The target was the flagella basal body P-ring formation protein FlgA from Paracoccus.

Target sequence: MRVVLALLALSAPPAQADSVVATRTLSAGMVILPQDVRMDPGQQGGIGDLDQVVGQQLQVMVAEGRPVQPRHVASPKLVDRNQIVTIIFERGALRIEAEGRAMAAGSVGEMVRVLNNSSRVTVVGRVAPDGSVIVAQN

Starting minibinder sequence: DLNEVVLEVVHHGVKVYITRPLARIIKEAKKKDPKKFRSLKRFFREILKQVMKEVYVEEILEFLFSKLLSQ

Structure prediction before any mutation:
Amino acid sequence: MRVVLALLALSAPPAQADSVVATRTLSAGMVILPQDVRMDPGQQGGIGDLDQVVGQQLQVMVAEGRPVQPRHVASPKLVDRNQIVTIIFERGALRIEAEGRAMAAGSVGEMVRVLNNSSRVTVVGRVAPDGSVIVAQN
Amino acid sequence: DLNEVVLEVVHHGVKVYITRPLARIIKEAKKKDPKKFRSLKRFFREILKQVMKEVYVEEILEFLFSKLLSQ
């Protein structure tokens, strides 16, 4: 009695060339959402990890189906030029806040100059995740 | 932390938040340690200068300490 065992070859998906690609044509300046990209196992030259792409800001247009490359993305700008921001200085138990106007665009962690609206002087600070500017401390 | 803020001073477009421990230290220094009190006032002045440079600093400082010491 011969048992014919049909071996179904479980093909592993190819993983060595996986790249993040656009699911539709994506415009410069947009922030990439999870639905804007997918992994493509046959595509080379793109970023290999969705988590490194989602939440980034596109610097150039990327056509549908094309890989998203590292040079195509940057951290989103949290503050824009001329945007009203809160200037914050904290040291120990002391906190000082003032209103200012950003003199350049900036992403989280970037240093920007801010015009203090009351004193009209410029201070330098780092963009916080909430869009405030933390005064640089020497 | 800011959860224990006992004084919020708003003057010339600046908000200064003072905690209970800090307010106690300043008030005790005013009464008992003139050298420490002057040092604390100088520290506040230098911090205000980081945000305001020389603009309104003495006015804010005097207003702040007036409010602090009147409690």
């Amino acid at each position: 009695m011969r048992v014919v065992l049909a071996l179904l070859a479980l093909s592993a998906p190819p993983a060595q060339a996986d790249s993040v690609v656009a699911t539709r044509t994506l415009s410069a300046g947009m922030v990439i959402l999870p639905q804007d990209v997918r992994m493509d196992p046959g595509q080379q030259g793109g970023i290999g990890d969705l988590d490194q792409v989602v939440g980034q800001q596109l610097q150039v247009m990327v056509a549908e189906g094309r890989p998203v490359q590292p040079r195509h993305v940057a951290s989103p700008k949290l503050v824009d030029r001329n945007q009203i921001v809160t200037i914050i200085f904290e040291r120990g138990a002391l906190r000082i806040e003032a209103e200012g106007r950003a003199m350049a665009a900036g992403s989280v962690g970037e240093m920007v100059r801010v015009l203090n609206n009351s004193s009209r002087v410029t201070v330098v600070g780092r963009v916080a995740p909430d869009g405030s500017v933390i005064v640089a401390q020497n | 932390d800011l959860n224990e803020v006992v004084l919020e001073v708003v003057h010339h477009g600046v908000k200064v938040y003072i905690t209970r421990p800090l307010a106690r230290i300043i008030k005790e220094a005013k009464k008992k340690d003139p050298k420490k009190f002057r040092s604390l006032k100088r520290f506040f002045r230098e911090i205000l200068k980081q945000v305001m440079k020389e603009v309104y600093v003495e006015e804010i400082l005097e207003f702040l300490f007036s409010k602090l010491l009147s409690q």

Every structure and outcome here came from computed predictions, and none was measured.

The first round made the swap Arg20Lys in the binder's first helix, where the arginine had no lasting contact with the target. The variant was assessed, and the predicted verdict was inconsequential. Lysine found no partner either, probably why this exchange of positive side chains mattered little. The starting sequence remained the best design so far.

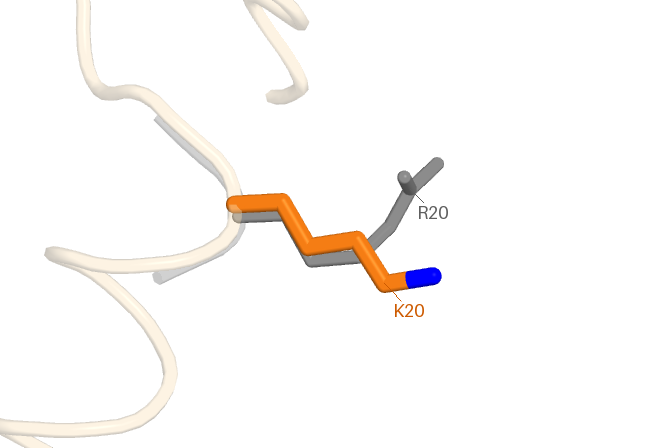
Arg20Lys, with the old side chain gray and the new one orange; target residues, blue in close-ups, were too distant to draw here. Here and below, any dashes link polar atoms that lie close in one sampled model; the text counts only contacts that most of the models share.

Next came Val16Arg, in the binder's second strand, where the valine rested against the target's Ile96. If tested, it would be expected to come out far behind the starting design. No reliable bound arrangement emerged, plausibly because a long, charged side chain suited this hydrophobic contact poorly.

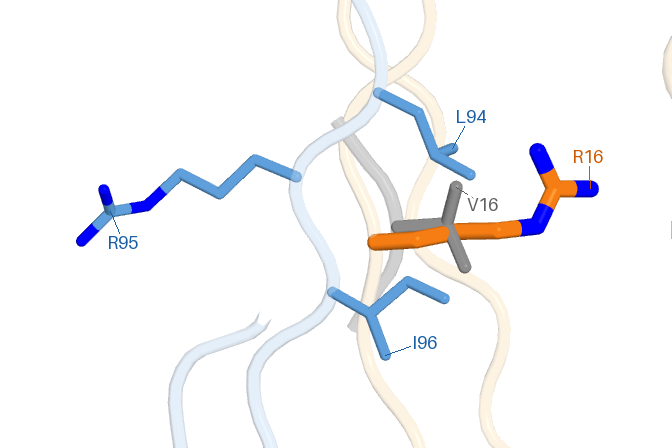
Val16Arg beside the target's Leu94, Arg95 and Ile96.

Round three tried Phe44His in the binder's second helix, replacing a ring that lay against the target's Leu94. On the matter of this swap, predicted binding suffered greatly. The binder could not be placed with confidence. Histidine kept a ring but added polarity, so the likely requirement here was hydrophobic character.

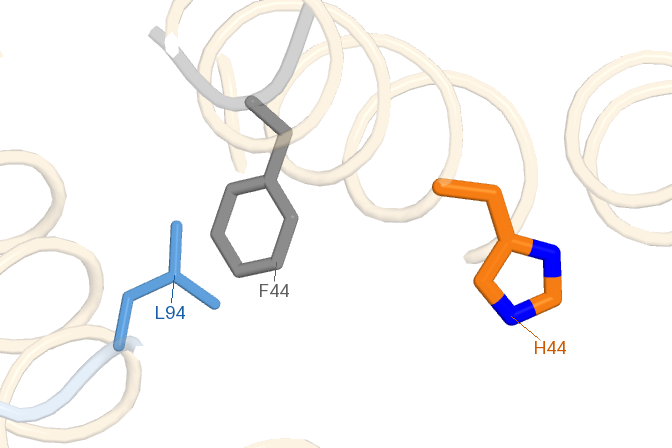
Phe44His near the target's Leu94, with the variant laid onto the earlier design's pose.

Met52Ser shortened a residue at the end of the same helix that had leaned on the target's Ser119. The computed verdict was strongly detrimental. The position of the binder became uncertain, suggesting that the starting design depended on something methionine supplied, perhaps its reach or its tendency to form a helix.

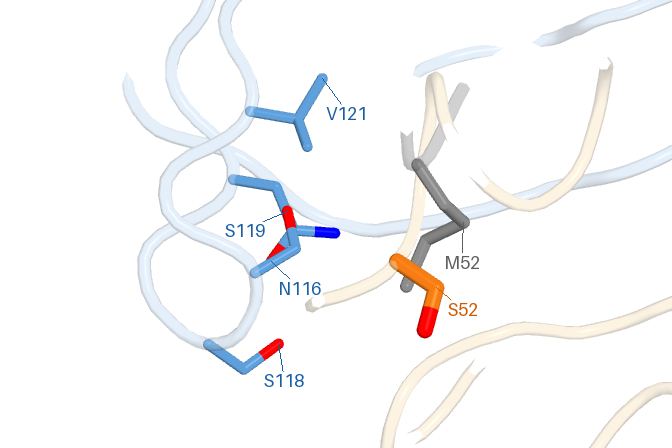
Met52Ser among the target's Asn116, Ser118, Ser119 and Val121.

Round five combined Tyr17Ser + Phe44Val. Tyr17, in the binder's second strand, had paired its backbone with the target's Arg95, lain against Arg95 and Glu97, and hydrogen bonded to Glu97; Phe44 had touched the target's Leu94. In a test, the pair would be expected to finish ahead of the starting design, and it became the best design so far.

Ser17 kept only the backbone pairing, and Val44 still reached the target's Leu94. Along the binder's strand, Lys15 now met the target's Glu97, Ile18 met its Leu94, and Thr19 paired backbones with its Ala93. Smaller side chains may have let the strands align over a longer stretch, though neither swap could be credited alone.

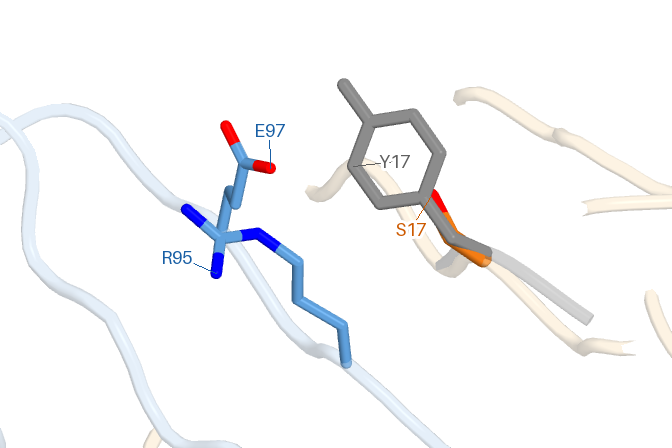
Tyr17Ser opposite the target's Arg95 and Glu97.

On that background, Ile47Ser changed a second-helix residue that had nestled among the target's Phe89, Arg91, Leu94 and Ile96. As for this swap, predicted binding improved, and it was carried forward. Ser47 touched only Phe89, while the target's Leu94 gained contact with the binder's Leu22 and Phe43 and lost it with Ile18. The isoleucine may have propped the helices away from the surface: a residue can touch many neighbours and still be too bulky.

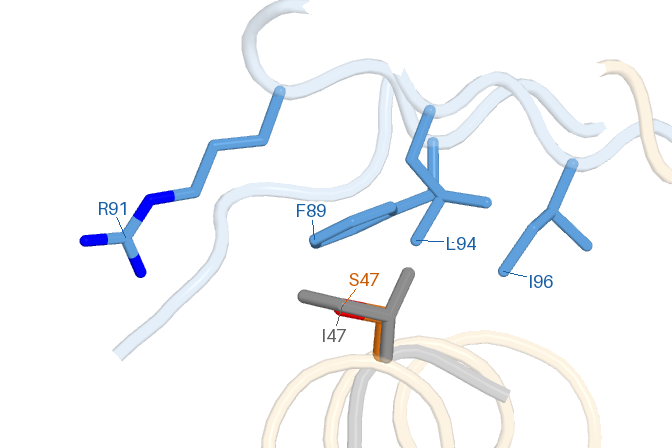
Ile47Ser with the target's Phe89, Arg91, Leu94 and Ile96.

Lys53Gly removed a side chain that had rested on the target's Val121 from the loop after the binder's second helix. The variant's predicted verdict was neutral. Glycine only grazed Val121, but the binder's Val51 gained contact with the target's Phe89, and Met52 formed a backbone hydrogen bond with the target's Ser119. These may have offset the loss, and the swap was not kept.

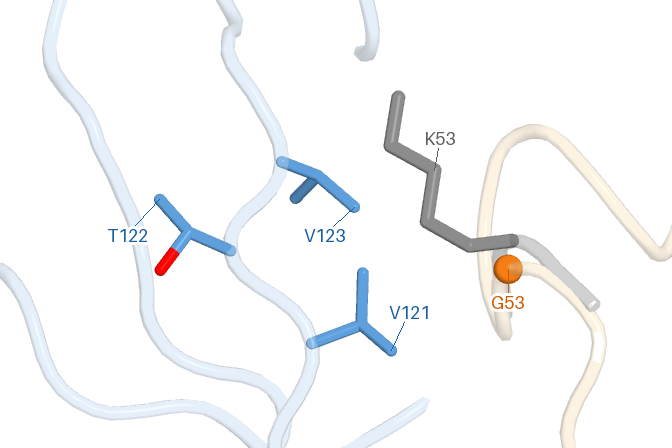
Lys53Gly beside the target's Val121, Thr122 and Val123.

Round eight made Leu7Phe in the binder's first strand, where leucine had no consistent target partner. If tested, it would be predicted to come out level with the best design so far. Phenylalanine also stayed off the interface. The binder's Val51 picked up the target's Phe89 while Leu22 and Val44 let go of the target's Leu94, shifts with little apparent net effect.

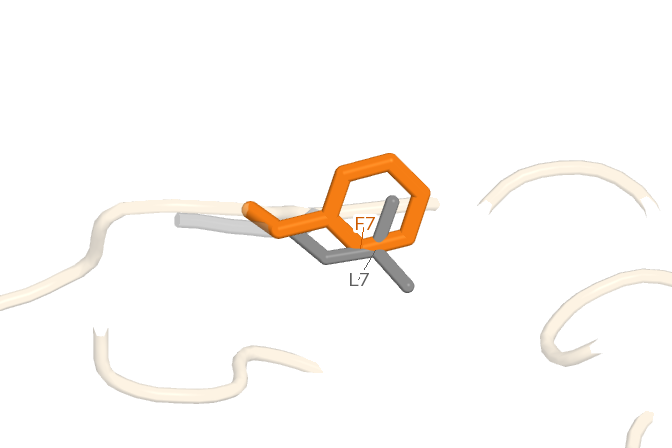
Leu7Phe, with no target residue near enough to draw.

Lys15Arg altered a second-strand residue that had held the target's Glu97 through backbone pairing, packing and a salt bridge. With this swap, modelled binding was essentially unaffected. Arginine kept the pairing and packing without the salt bridge, suggesting that the charge pair contributed little. Lysine stayed.

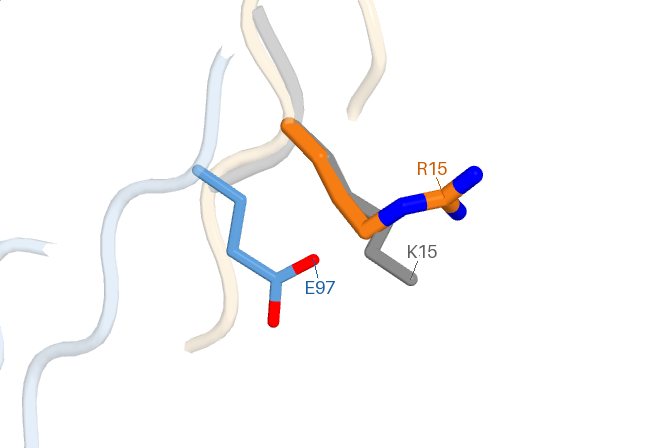
Lys15Arg opposite the target's Glu97.

Round ten returned to Met52Ser, now in a binder carrying Ser17, Val44 and Ser47, where methionine still lay against the target's Ser119. This time the computed verdict was inconsequential, and methionine was retained. Serine merely brushed the target's Asn116, Ser119 and Val121, and Val44 lost the target's Leu94. However, the binder's Val51 and Val55 reached the target's Ile87 and Val121, respectively, and Lys53 hydrogen bonded to the target's backbone at Thr122. The revised interface apparently could adjust where the starting one could not, so a swap's effect depended on its background.

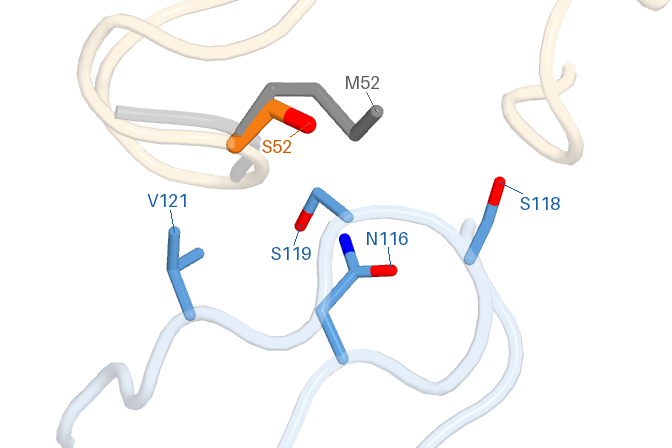
Met52Ser with the target's Asn116, Ser118, Ser119 and Val121.

Leu48Ser + Tyr56His followed. Leu48, in the binder's second helix, had pressed against the target's Ile96, while the loop residue Tyr56 had skimmed the target's Ser118. Put to a test, the pair would be expected to fall far behind the best design so far. Ser48 hardly reached Ile96, and His56 only grazed the target's Ser119. The binder's Lys53 replaced Met52 against Ser119, while Thr19 and Val44 lost their packing against the target's Ala93 and Leu94. Losing the hydrophobic leucine seemed the likelier cause, but the swaps were not separated.

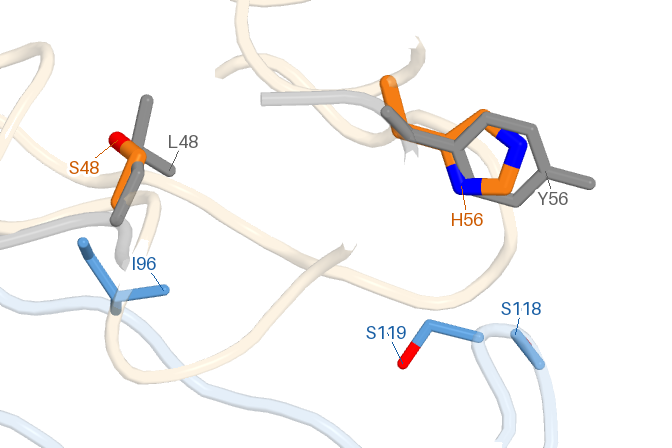
Leu48Ser + Tyr56His with the target's Ile96, Ser118 and Ser119.

Round twelve made Phe37Gln, at a second-helix position without stable target contact. On the matter of this swap, predicted binding was about unchanged. Glutamine did not engage the target either, which probably explained the tolerance for such different chemistry.

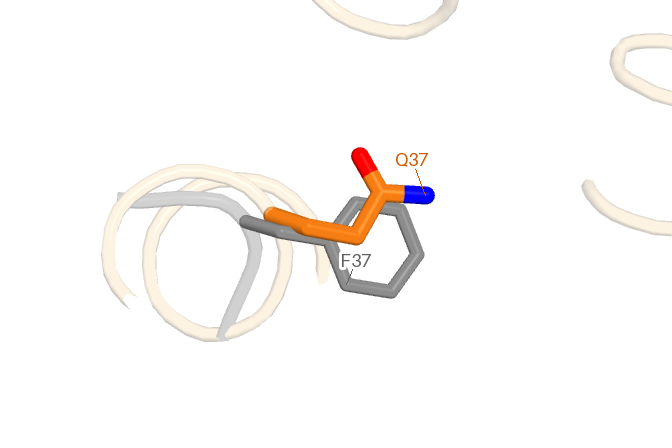
Phe37Gln, with no target residue within drawing distance.

Val44Gly + Leu48Gly removed the binder side chains that had met the target's Leu94 and Ile96. The variant was evaluated, and the predicted verdict was severely detrimental. No dependable complex was obtained. Glycine offers no side chain to bury and tends to loosen helices, so lost packing, a less stable helix or both could have been responsible.

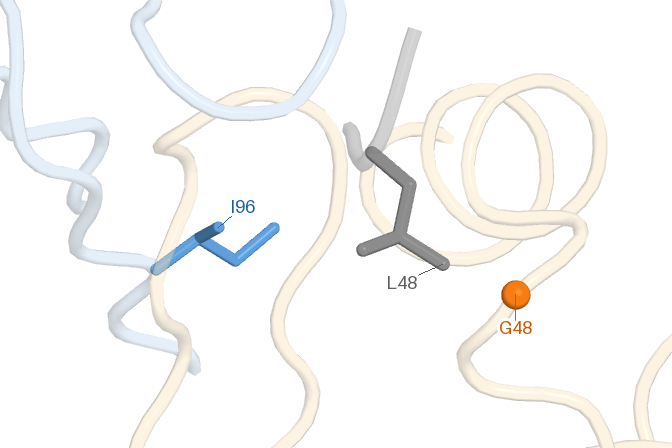
Leu48Gly near the target's Ile96, with the variant laid onto the earlier design's pose.

Ser47Val + Val51Ser changed the same helix. Ser47 had touched the target's Phe89, while Val51 had sat against the target's Ile96 and made a backbone hydrogen bond with its Asn116. If tested, this variant would be expected to trail the best design so far by a wide margin. Its placement on the target was unresolved. Valine at 47 may have restored crowding like isoleucine's, and serine at 51 may have given up hydrophobic packing; their shares remained unknown.

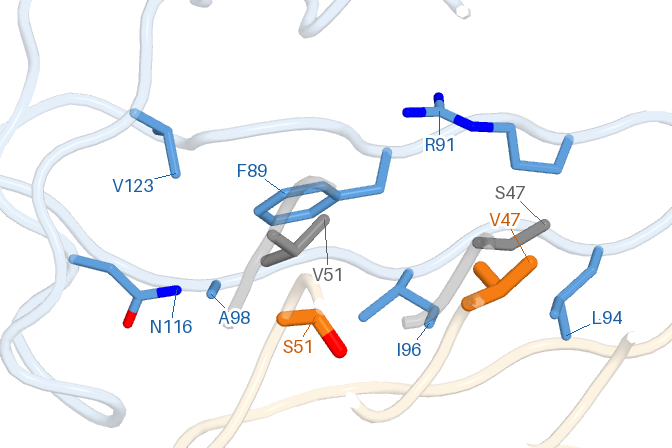
Ser47Val + Val51Ser among the target's Phe89, Arg91, Leu94, Ile96, Ala98, Asn116 and Val123.

Round fifteen tried Met52Gln, again replacing the methionine that rested on the target's Ser119. Here, computed binding was largely unaffected. Glutamine hydrogen bonded to the target's Asn116 and Ser118, while the binder's Lys15 lost its salt bridge to the target's Glu97. Polar contacts apparently stood in for packing at this polar patch, and the swap was not adopted.

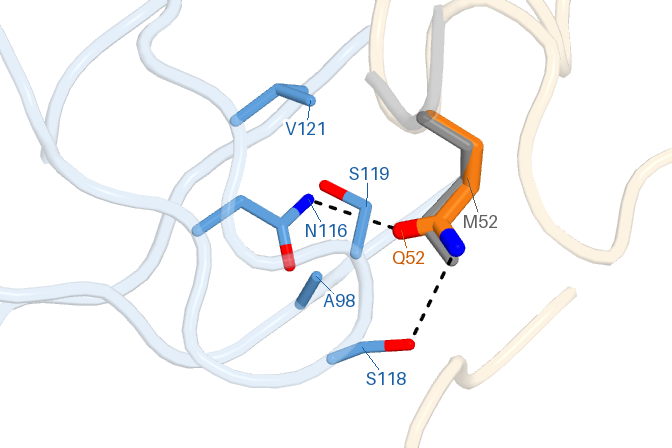
Met52Gln with the target's Ala98, Asn116, Ser118, Ser119 and Val121.

Val14Arg changed a second-strand residue that had only lightly touched the target's Ile96, Glu97 and Ala98. The predicted verdict on this variant was heavily detrimental. No trustworthy binding mode appeared. The valine's faint contacts did not explain the loss, although there may have been no room for a large, charged replacement.

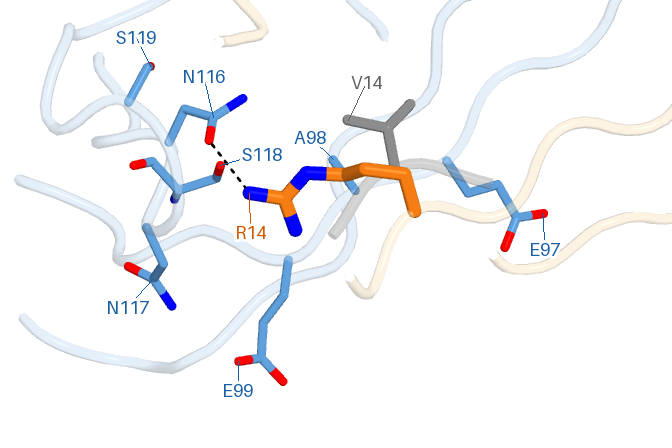
Val14Arg near the target's Glu97 to Glu99 and Asn116 to Ser119.

Lys53Met replaced the binder's loop lysine that lay against the target's Val121. If tested, it would be expected to draw level with the best design so far. Methionine preserved that contact but was not kept. Together with the glycine variant, this suggested that neither charge nor length mattered much here.

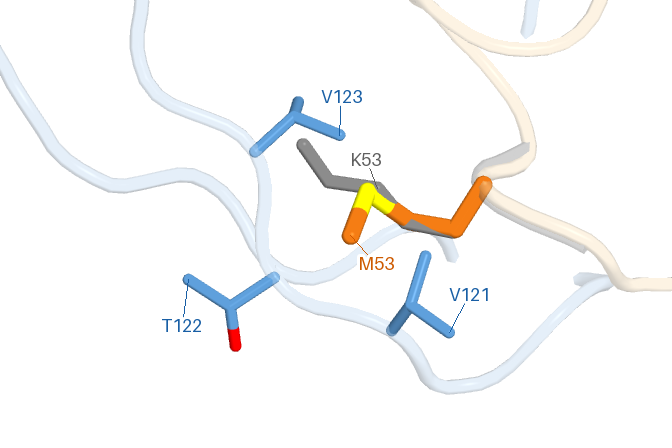
Lys53Met beside the target's Val121, Thr122 and Val123.

The best design overall carried Tyr17Ser + Phe44Val + Ile47Ser. It was predicted to bind far better than the start, with a confidently modelled interface.

Final sequence: DLNEVVLEVVHHGVKVSITRPLARIIKEAKKKDPKKFRSLKRFVRESLKQVMKEVYVEEILEFLFSKLLSQ

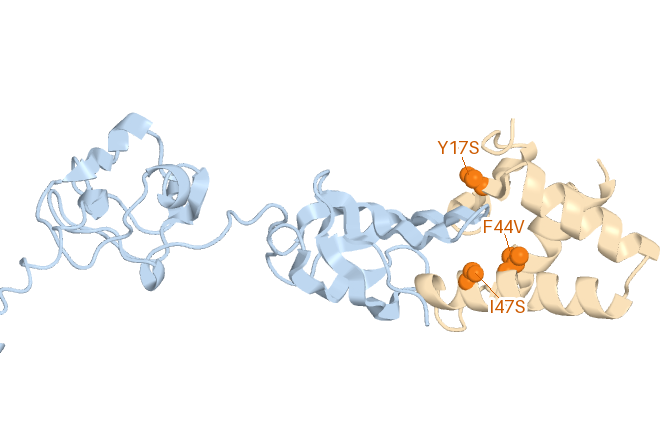
The whole final complex, with the target pale blue, the binder pale orange and side chains that differ from the start as orange spheres.

The predictions favored a binder strand whose backbone at positions 15, 17 and 19 paired with the target's Glu97, Arg95 and Ala93. Beside it, they favored hydrophobic cover for the target's Leu94 and Ile96, supplied by the binder's Val16, Leu22, Phe43, Val44, Leu48 and Val51. Modest size also helped: serine was preferred to isoleucine at binder position 47, facing the target's Phe89, and serine at 17 with valine at 44 was preferred to the aromatic pair.

They argued against arginine at binder positions 14 and 16, histidine at 44, and the paired swaps that put glycine or serine at 44, 48 or 51. Position 52 accepted polar side chains in the improved design, though serine there was costly in the starting one, while the swaps tried at 7, 15, 20, 37 and 53 made little predicted difference.